Engineer: An arginine surrounded by acidic side chains marks this site on a CBS-domain signal-transduction protein from Thermoprotei.

The target sequence is MSEEYLLKAYDIMTPEIRFIDKNSPIKEAALRMINEGIGALIVVDQEGPIGIVTKRDIIWGVLFEKRDPEKEPVEKIMSTPLIMIDSSSDIVQILDLMIRNNISHLPVREGDKVIGMISDMDLLEVFRDVIEIVNARRIKK

The starting nanobody is QLQLVESGGGLVQAGGSMRLSCAASRNYGISQMGWHRQAPGKQRELVAKIRRGKPNYADSVKGRFTISRDNTKNTVYLQMNSLKVEDTAVYYCAAVDVLSMTVYWGQGTQVTVSS

Folding the sequences together gives this model.
Amino acid sequence: MSEEYLLKAYDIMTPEIRFIDKNSPIKEAALRMINEGIGALIVVDQEGPIGIVTKRDIIWGVLFEKRDPEKEPVEKIMSTPLIMIDSSSDIVQILDLMIRNNISHLPVREGDKVIGMISDMDLLEVFRDVIEIVNARRIKK
Amino acid sequence: QLQLVESGGGLVQAGGSMRLSCAASRNYGISQMGWHRQAPGKQRELVAKIRRGKPNYADSVKGRFTISRDNTKNTVYLQMNSLKVEDTAVYYCAAVDVLSMTVYWGQGTQVTVSS
């Protein structure tokens, strides 16, 4: 029996999730972002995910707030509460949440677990595909 | 309507290899293809997906599985190496059709890894 459904967060997400302990130095977060080519890390404690730290958070915390990146923990600069999107959410819901909260990274949850991440770049790739098909139709006419 | 036909499943010994294939009824409009799996008593999980030649893999299969797509045959492949008993599952092919913004699924194929 074949299935079909409208595109949702589960289909758009990148399944590779990167975590960092809340007590880790800010510098560790920055180095992981550079070395792994990623823009965000989910901050965890013993209970699980509690926030998210981004390149923007690092720039603000270190350059504006003058925090010591070698000594101060990511917990001090992370974004909290953790804003997540449900795996069944559609693309409009994802866009609305990102725009309303001025965020570029959304952890995807299914029940109590984080199962992936959606970035604004993931959405741009979807839109690029749509636009290329629309343009191909117009040229072929 | 997009139809997906999977093939290549079966029984294999641990440490062995297997290649799954999934043929789509058309190529145009399909931006992403991938493989998901569901083991007994577990939720369905993404195994691998490929979009414009860029693959993404679940951590549990990275380095062991390779996804590839042949656009001339409208077919996506999953090469599974170094198979483990925990890889036993029904494997489903999925495709994203951007014309309808719809995800289509195949019927699934059983992969069983014996120790």

Analyst: All structures and outcomes here come from computation, not experiment. Numbering runs sequentially along each chain, without an antibody scheme. Each step modifies the incumbent, the best design so far, and is compared with it.

Engineer: What does R52K do in CDR2?

Analyst: It is predicted to diminish binding. The binder's Arg52 forms salt bridges with target Asp129 and Glu132 while lying against the like-charged Arg128. Lysine keeps the charge but yields no reliable pose, suggesting that charge alone is not enough.

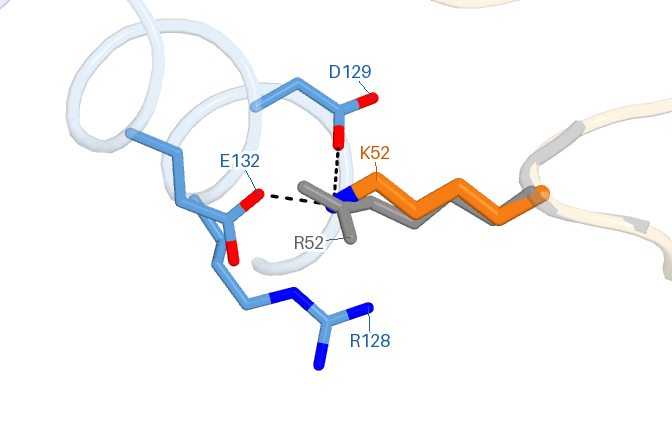
R52K is shown with the old side chain in gray, the new one in orange, and target Arg128, Asp129 and Glu132 in blue. Here and below, any dashes link polar atoms that lie close in one sampled model; the description keeps to bonds found in a majority of the models.

Engineer: And Q32I in CDR1?

Analyst: It scores below the incumbent. The binder's Gln32 hydrogen-bonds to the backbone of target Asp11. An isoleucine side chain cannot do that, which may be the cost, though its placement is uncertain.

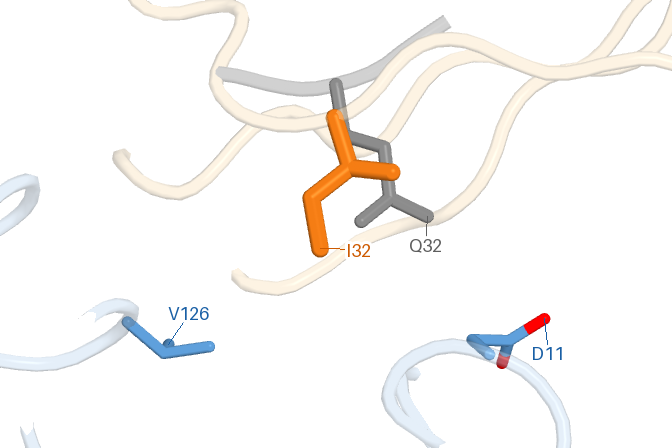
Q32I is shown with target Asp11 and Val126.

Engineer: How does K49W+M101F+Y104A fare?

Analyst: Predicted binding is much weaker. In CDR2, Lys49 hydrogen-bonds to the target backbone at Asp11, Ile12 and Met13, a network tryptophan is unlikely to reproduce. In CDR3, Met101 pairs backbones with target Leu7, and Tyr104 rests on target Glu4. No dependable pose emerges, and the three effects cannot be separated.

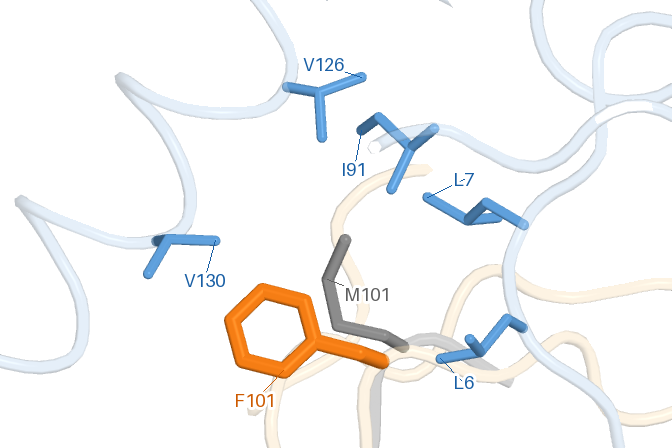
M101F is shown with target Leu6, Leu7, Ile91, Val126 and Val130.

Engineer: What about R52D?

Analyst: It is computed to be unfavorable. The geometry is unresolved, but aspartate would put a negative charge where arginine pairs with target Asp129 and Glu132, so repulsion is plausible.

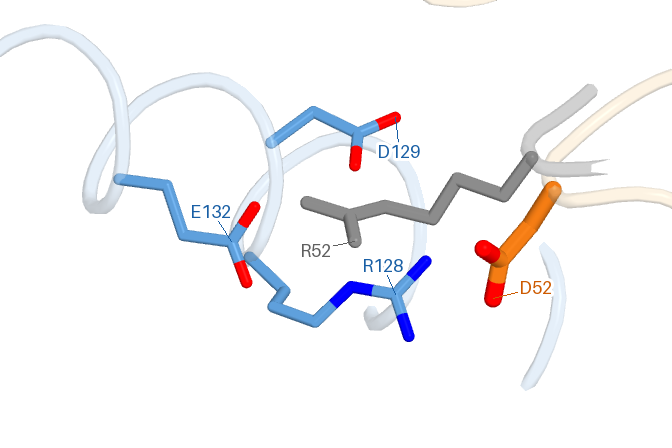
R52D is shown with target Arg128, Asp129 and Glu132.

Engineer: What comes of G29K+S31R+M101R?

Analyst: It scores far below the incumbent. In CDR1, Gly29 grazes target Ile133 and Ser31 sits against target Asp129. Long cationic side chains might crowd these spots, while the binder's Arg101 would bring charge near target Leu7. Without a trustworthy pose, both ideas remain guesses.

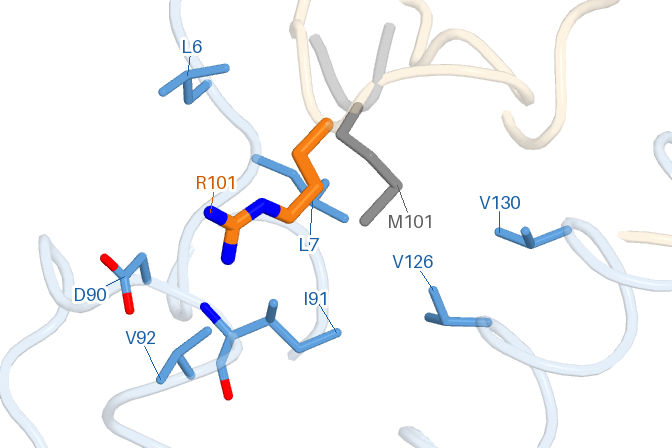
M101R is laid onto the incumbent's pose, with target residues including Leu7, Ile91, Val126 and Val130.

Engineer: And Y28F+Q32I+G53E?

Analyst: Predicted binding is essentially unchanged, so the incumbent stays. In CDR1, Tyr28 skims target Arg137, whereas Phe28 leans on target Ile133. The binder's Ile32 loses the bond to target Asp11, and position 53 in CDR2 has no stable contact before or after. Elsewhere, binder Ser31, Asn56 and Asp59 gain interactions with target Asp129, Thr14 and Arg18, respectively. The other substitutions apparently offset Q32I.

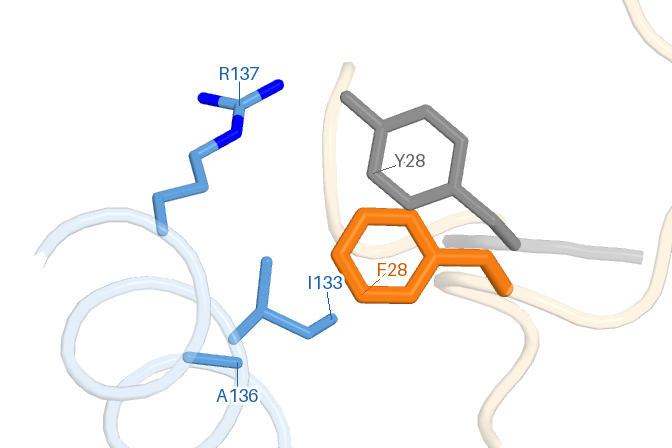
Y28F is shown with target Ile133, Ala136 and Arg137.

Engineer: How does R52H compare?

Analyst: It scores about level and is not kept. Histidine trades the salt bridges for hydrogen bonds to target Arg128 and Asp129. Being mostly neutral, it may compensate by easing repulsion from Arg128.

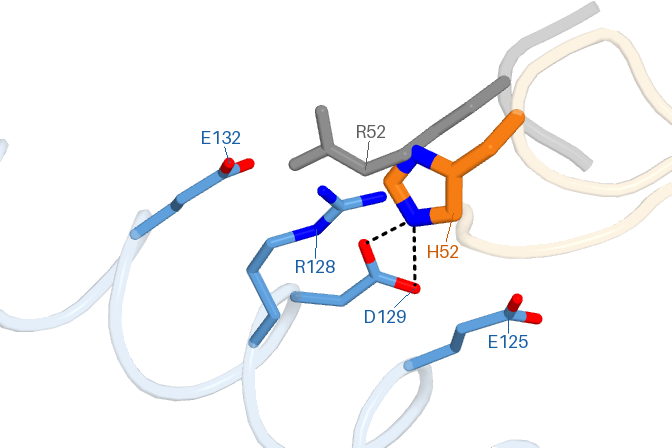
R52H is shown with target Glu125, Arg128, Asp129 and Glu132.

Engineer: What does R51Y do?

Analyst: Predicted binding is weaker. Arg51 in CDR2 forms salt bridges with target Glu125 and Asp129. Tyrosine cannot be placed with confidence, but losing a positive charge against this acidic helix is a likely explanation.

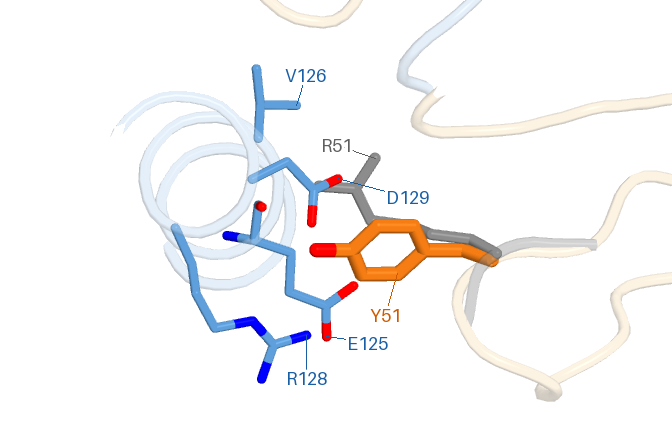
R51Y is laid onto the incumbent's pose beside target Glu125, Val126, Arg128 and Asp129.

Engineer: And R51F+R52E+M101R?

Analyst: That is computed to be strongly unfavorable. Both CDR2 arginines that pair with the target's acidic helix disappear, and one becomes an acid itself. This probably spoils the charge match, although the pose is uncertain and M101R may contribute.

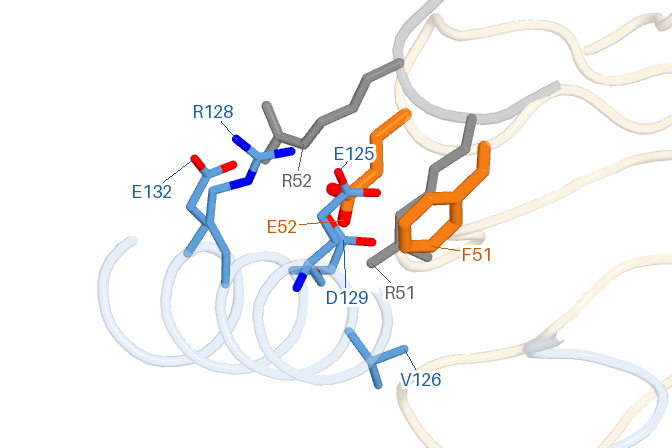
R51F+R52E is laid onto the incumbent's pose, with target residues including Glu125, Asp129 and Glu132.

Engineer: What happens with Y57A+V96I+M101W?

Analyst: It is predicted to diminish binding sharply. Tyr57 in CDR2 only brushes target Pro15, while Val96 and Met101 in CDR3 both meet target Leu7. Enlarging both could crowd the backbone pairing there, but no reliable structure supports a specific cause.

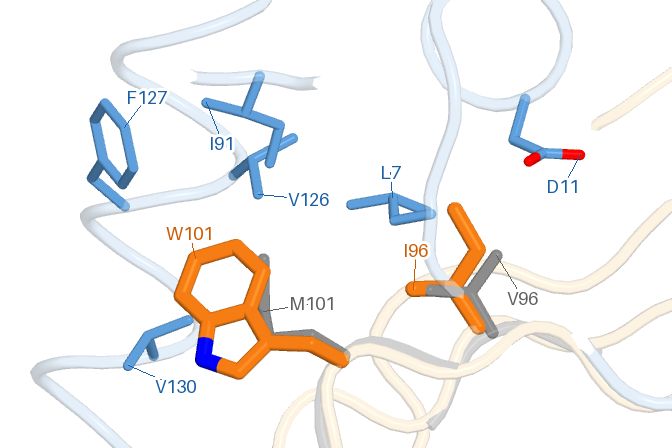
V96I+M101W is shown with target residues including Leu7, Asp11, Val126 and Phe127.

Engineer: What about V103I?

Analyst: It scores far below the incumbent. Val103 in CDR3 pairs backbones with target Tyr5 and nestles against Tyr5, Leu7 and Asp11. Isoleucine adds just one carbon, yet leaves no convincing pose. Perhaps a larger side chain branched close to the backbone fits poorly.

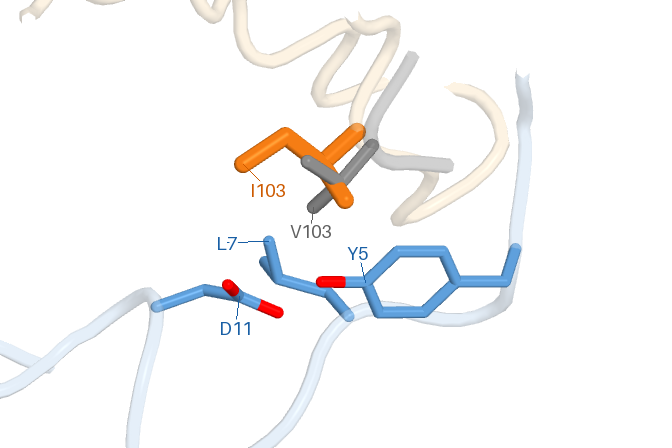
V103I is shown with target Tyr5, Leu7 and Asp11.

Engineer: And R52K+T102G+V103R?

Analyst: Predicted binding is far weaker. The binder's Thr102 lies against target Glu4 and Tyr5, and glycine would remove that side chain and might loosen CDR3. R52K is already unfavorable alone, and with the complex unresolved, the effect of V103R is unknown.

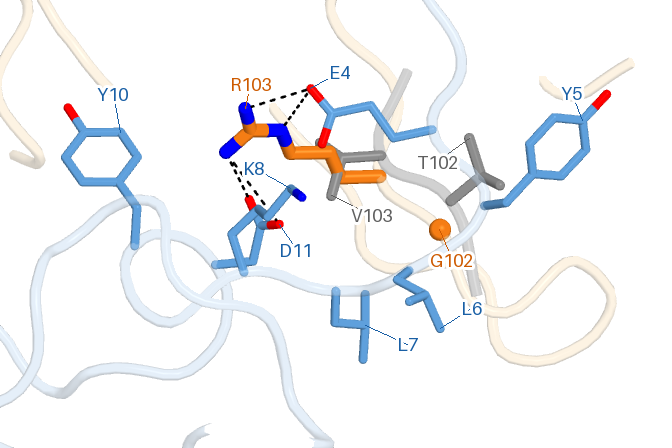
T102G+V103R is shown with target residues including Glu4, Tyr5, Leu7 and Asp11.

Engineer: How does K49R+R51V+V103I do?

Analyst: It is computed to be highly unfavorable. It reshapes the binder's Lys49, which bonds to the target backbone, and removes the charge behind binder Arg51's salt bridges. The new contacts are uncertain, and V103I alone could account for a drop this large.

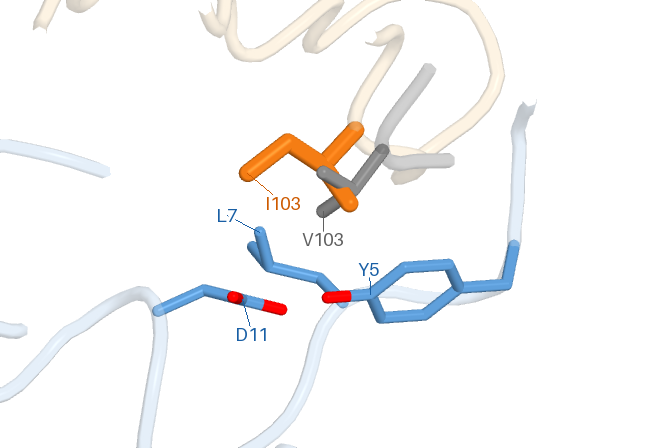
V103I is shown with target Tyr5, Leu7 and Asp11.

Engineer: What does S31Y do?

Analyst: It is predicted to diminish binding. The binder's small Ser31 fits against target Asp129. An aromatic ring may be too bulky beside that helix, though no firm pose shows it.

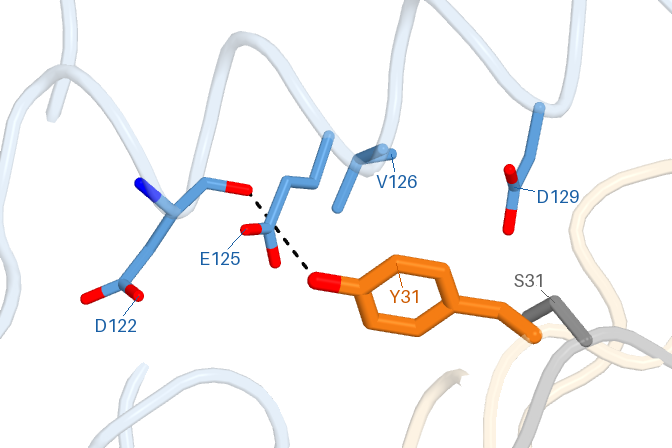
S31Y is shown with target Asp122, Glu125, Val126 and Asp129.

Engineer: And R52K+G53E+V103R?

Analyst: It is predicted to boost binding and becomes the incumbent. The binder's Arg103 gives up valine's backbone pairing with target Tyr5 and its contact with Leu7, but still hydrogen-bonds to Tyr5 and adds a salt bridge to target Asp11. Binder Lys52 keeps the bridges to target Asp129 and Glu132, while binder Glu53 finds no steady partner.

Nearby contacts shift too. Binder Ser31 gains a hydrogen bond to target Asp129, and binder Gln32 loses its bond to target Asp11. Framework Arg44 leaves target Glu3 and replaces framework Leu46 in bonding to target Tyr10. No substitution earns the credit alone: R52K+V103R scores very differently with G53E than with T102G.

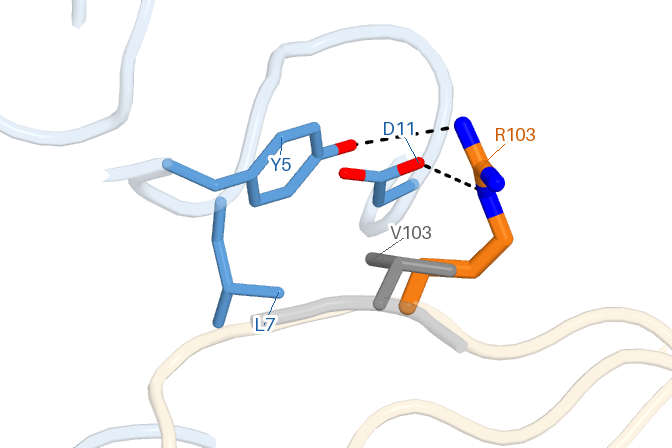
V103R is shown with target Tyr5, Leu7 and Asp11.

Engineer: What about P55T?

Analyst: Predicted binding is much stronger, and the substitution is carried forward. Pro55 in CDR2 has no lasting target contact, and threonine only grazes target Glu16. However, binder Asn56 now rests on Glu16, binder Tyr57 makes a backbone hydrogen bond to it, and binder Tyr28 settles against target Ile133. Binder Lys49 and Arg51 lose their bonds to the backbone of target Ile12. Removing proline's rigid ring may let the loop seat better.

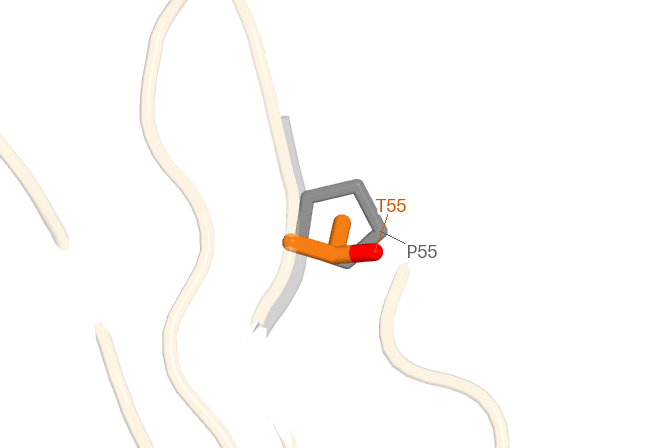
P55T is shown with no target residue close enough to be drawn.

Engineer: How does S31T+K52D+V98W fare?

Analyst: It scores far below the incumbent. In CDR3, Val98 touches target Asp129 and Val130, and tryptophan extends this to Leu7, Asp11 and Val126. Binder Thr31 reaches target Ile133 but loses serine's hydrogen bond to Asp129. Binder Asp52 pairs with target Arg128, yet forfeits lysine's salt bridges and sits near the like-charged Asp129. The polar losses may outweigh the wider packing, consistent with R52D, though no single cause is isolated.

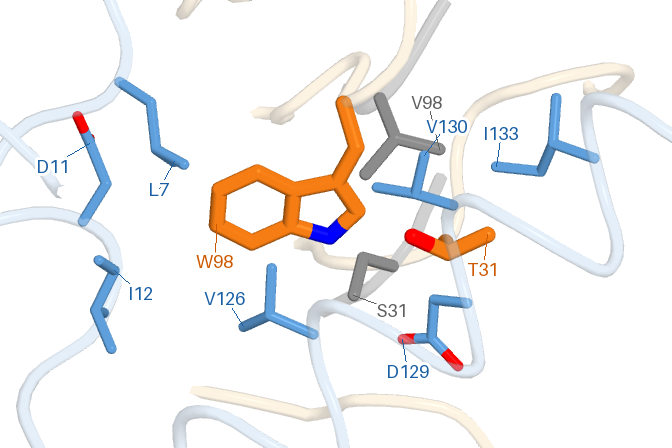
S31T+V98W is shown with target residues including Leu7, Val126, Asp129 and Ile133.

Engineer: Which design is best overall?

Analyst: The one carrying R52K+G53E+P55T+V103R, which scores far above the start and has a confidently predicted interface.

Its sequence is QLQLVESGGGLVQAGGSMRLSCAASRNYGISQMGWHRQAPGKQRELVAKIRKEKTNYADSVKGRFTISRDNTKNTVYLQMNSLKVEDTAVYYCAAVDVLSMTRYWGQGTQVTVSS

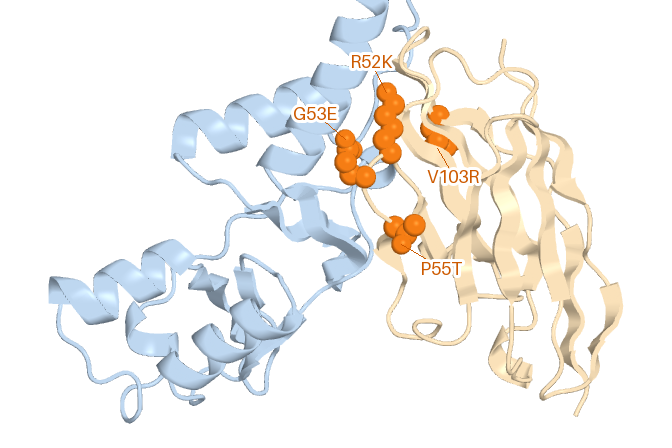
The whole final complex shows the target in pale blue, the binder in pale orange and the substituted side chains as orange spheres.

Engineer: What does this target want from a binder?

Analyst: The predictions favor positive charge facing the acidic helix. In the final model, binder Arg51 pairs with target Asp122 and Glu125, and binder Lys52 with target Asp129 and Glu132, while binder Glu53 meets the target's Arg128. Histidine is tolerated at 52 in the starting design, and lysine there depends on its accompanying substitutions, as does binder Arg103 against target Asp11.

They also favor binder Lys49 donating hydrogen bonds to the target backbone, a small serine at 31, and threonine over proline at 55, with its neighbors engaging target Glu16. The binder's Val96, Val98, Leu99 and Met101 supply moderately sized hydrophobic side chains along target Leu7, Val130 and Ile133.

The predictions argue against an acid at binder position 52, tyrosine at 31 or 51, isoleucine at 103, and Q32I alone. Aromatics or arginine at 101, tryptophan at 49 or 98, and glycine at 102 also look risky, though that evidence comes only from combined substitutions.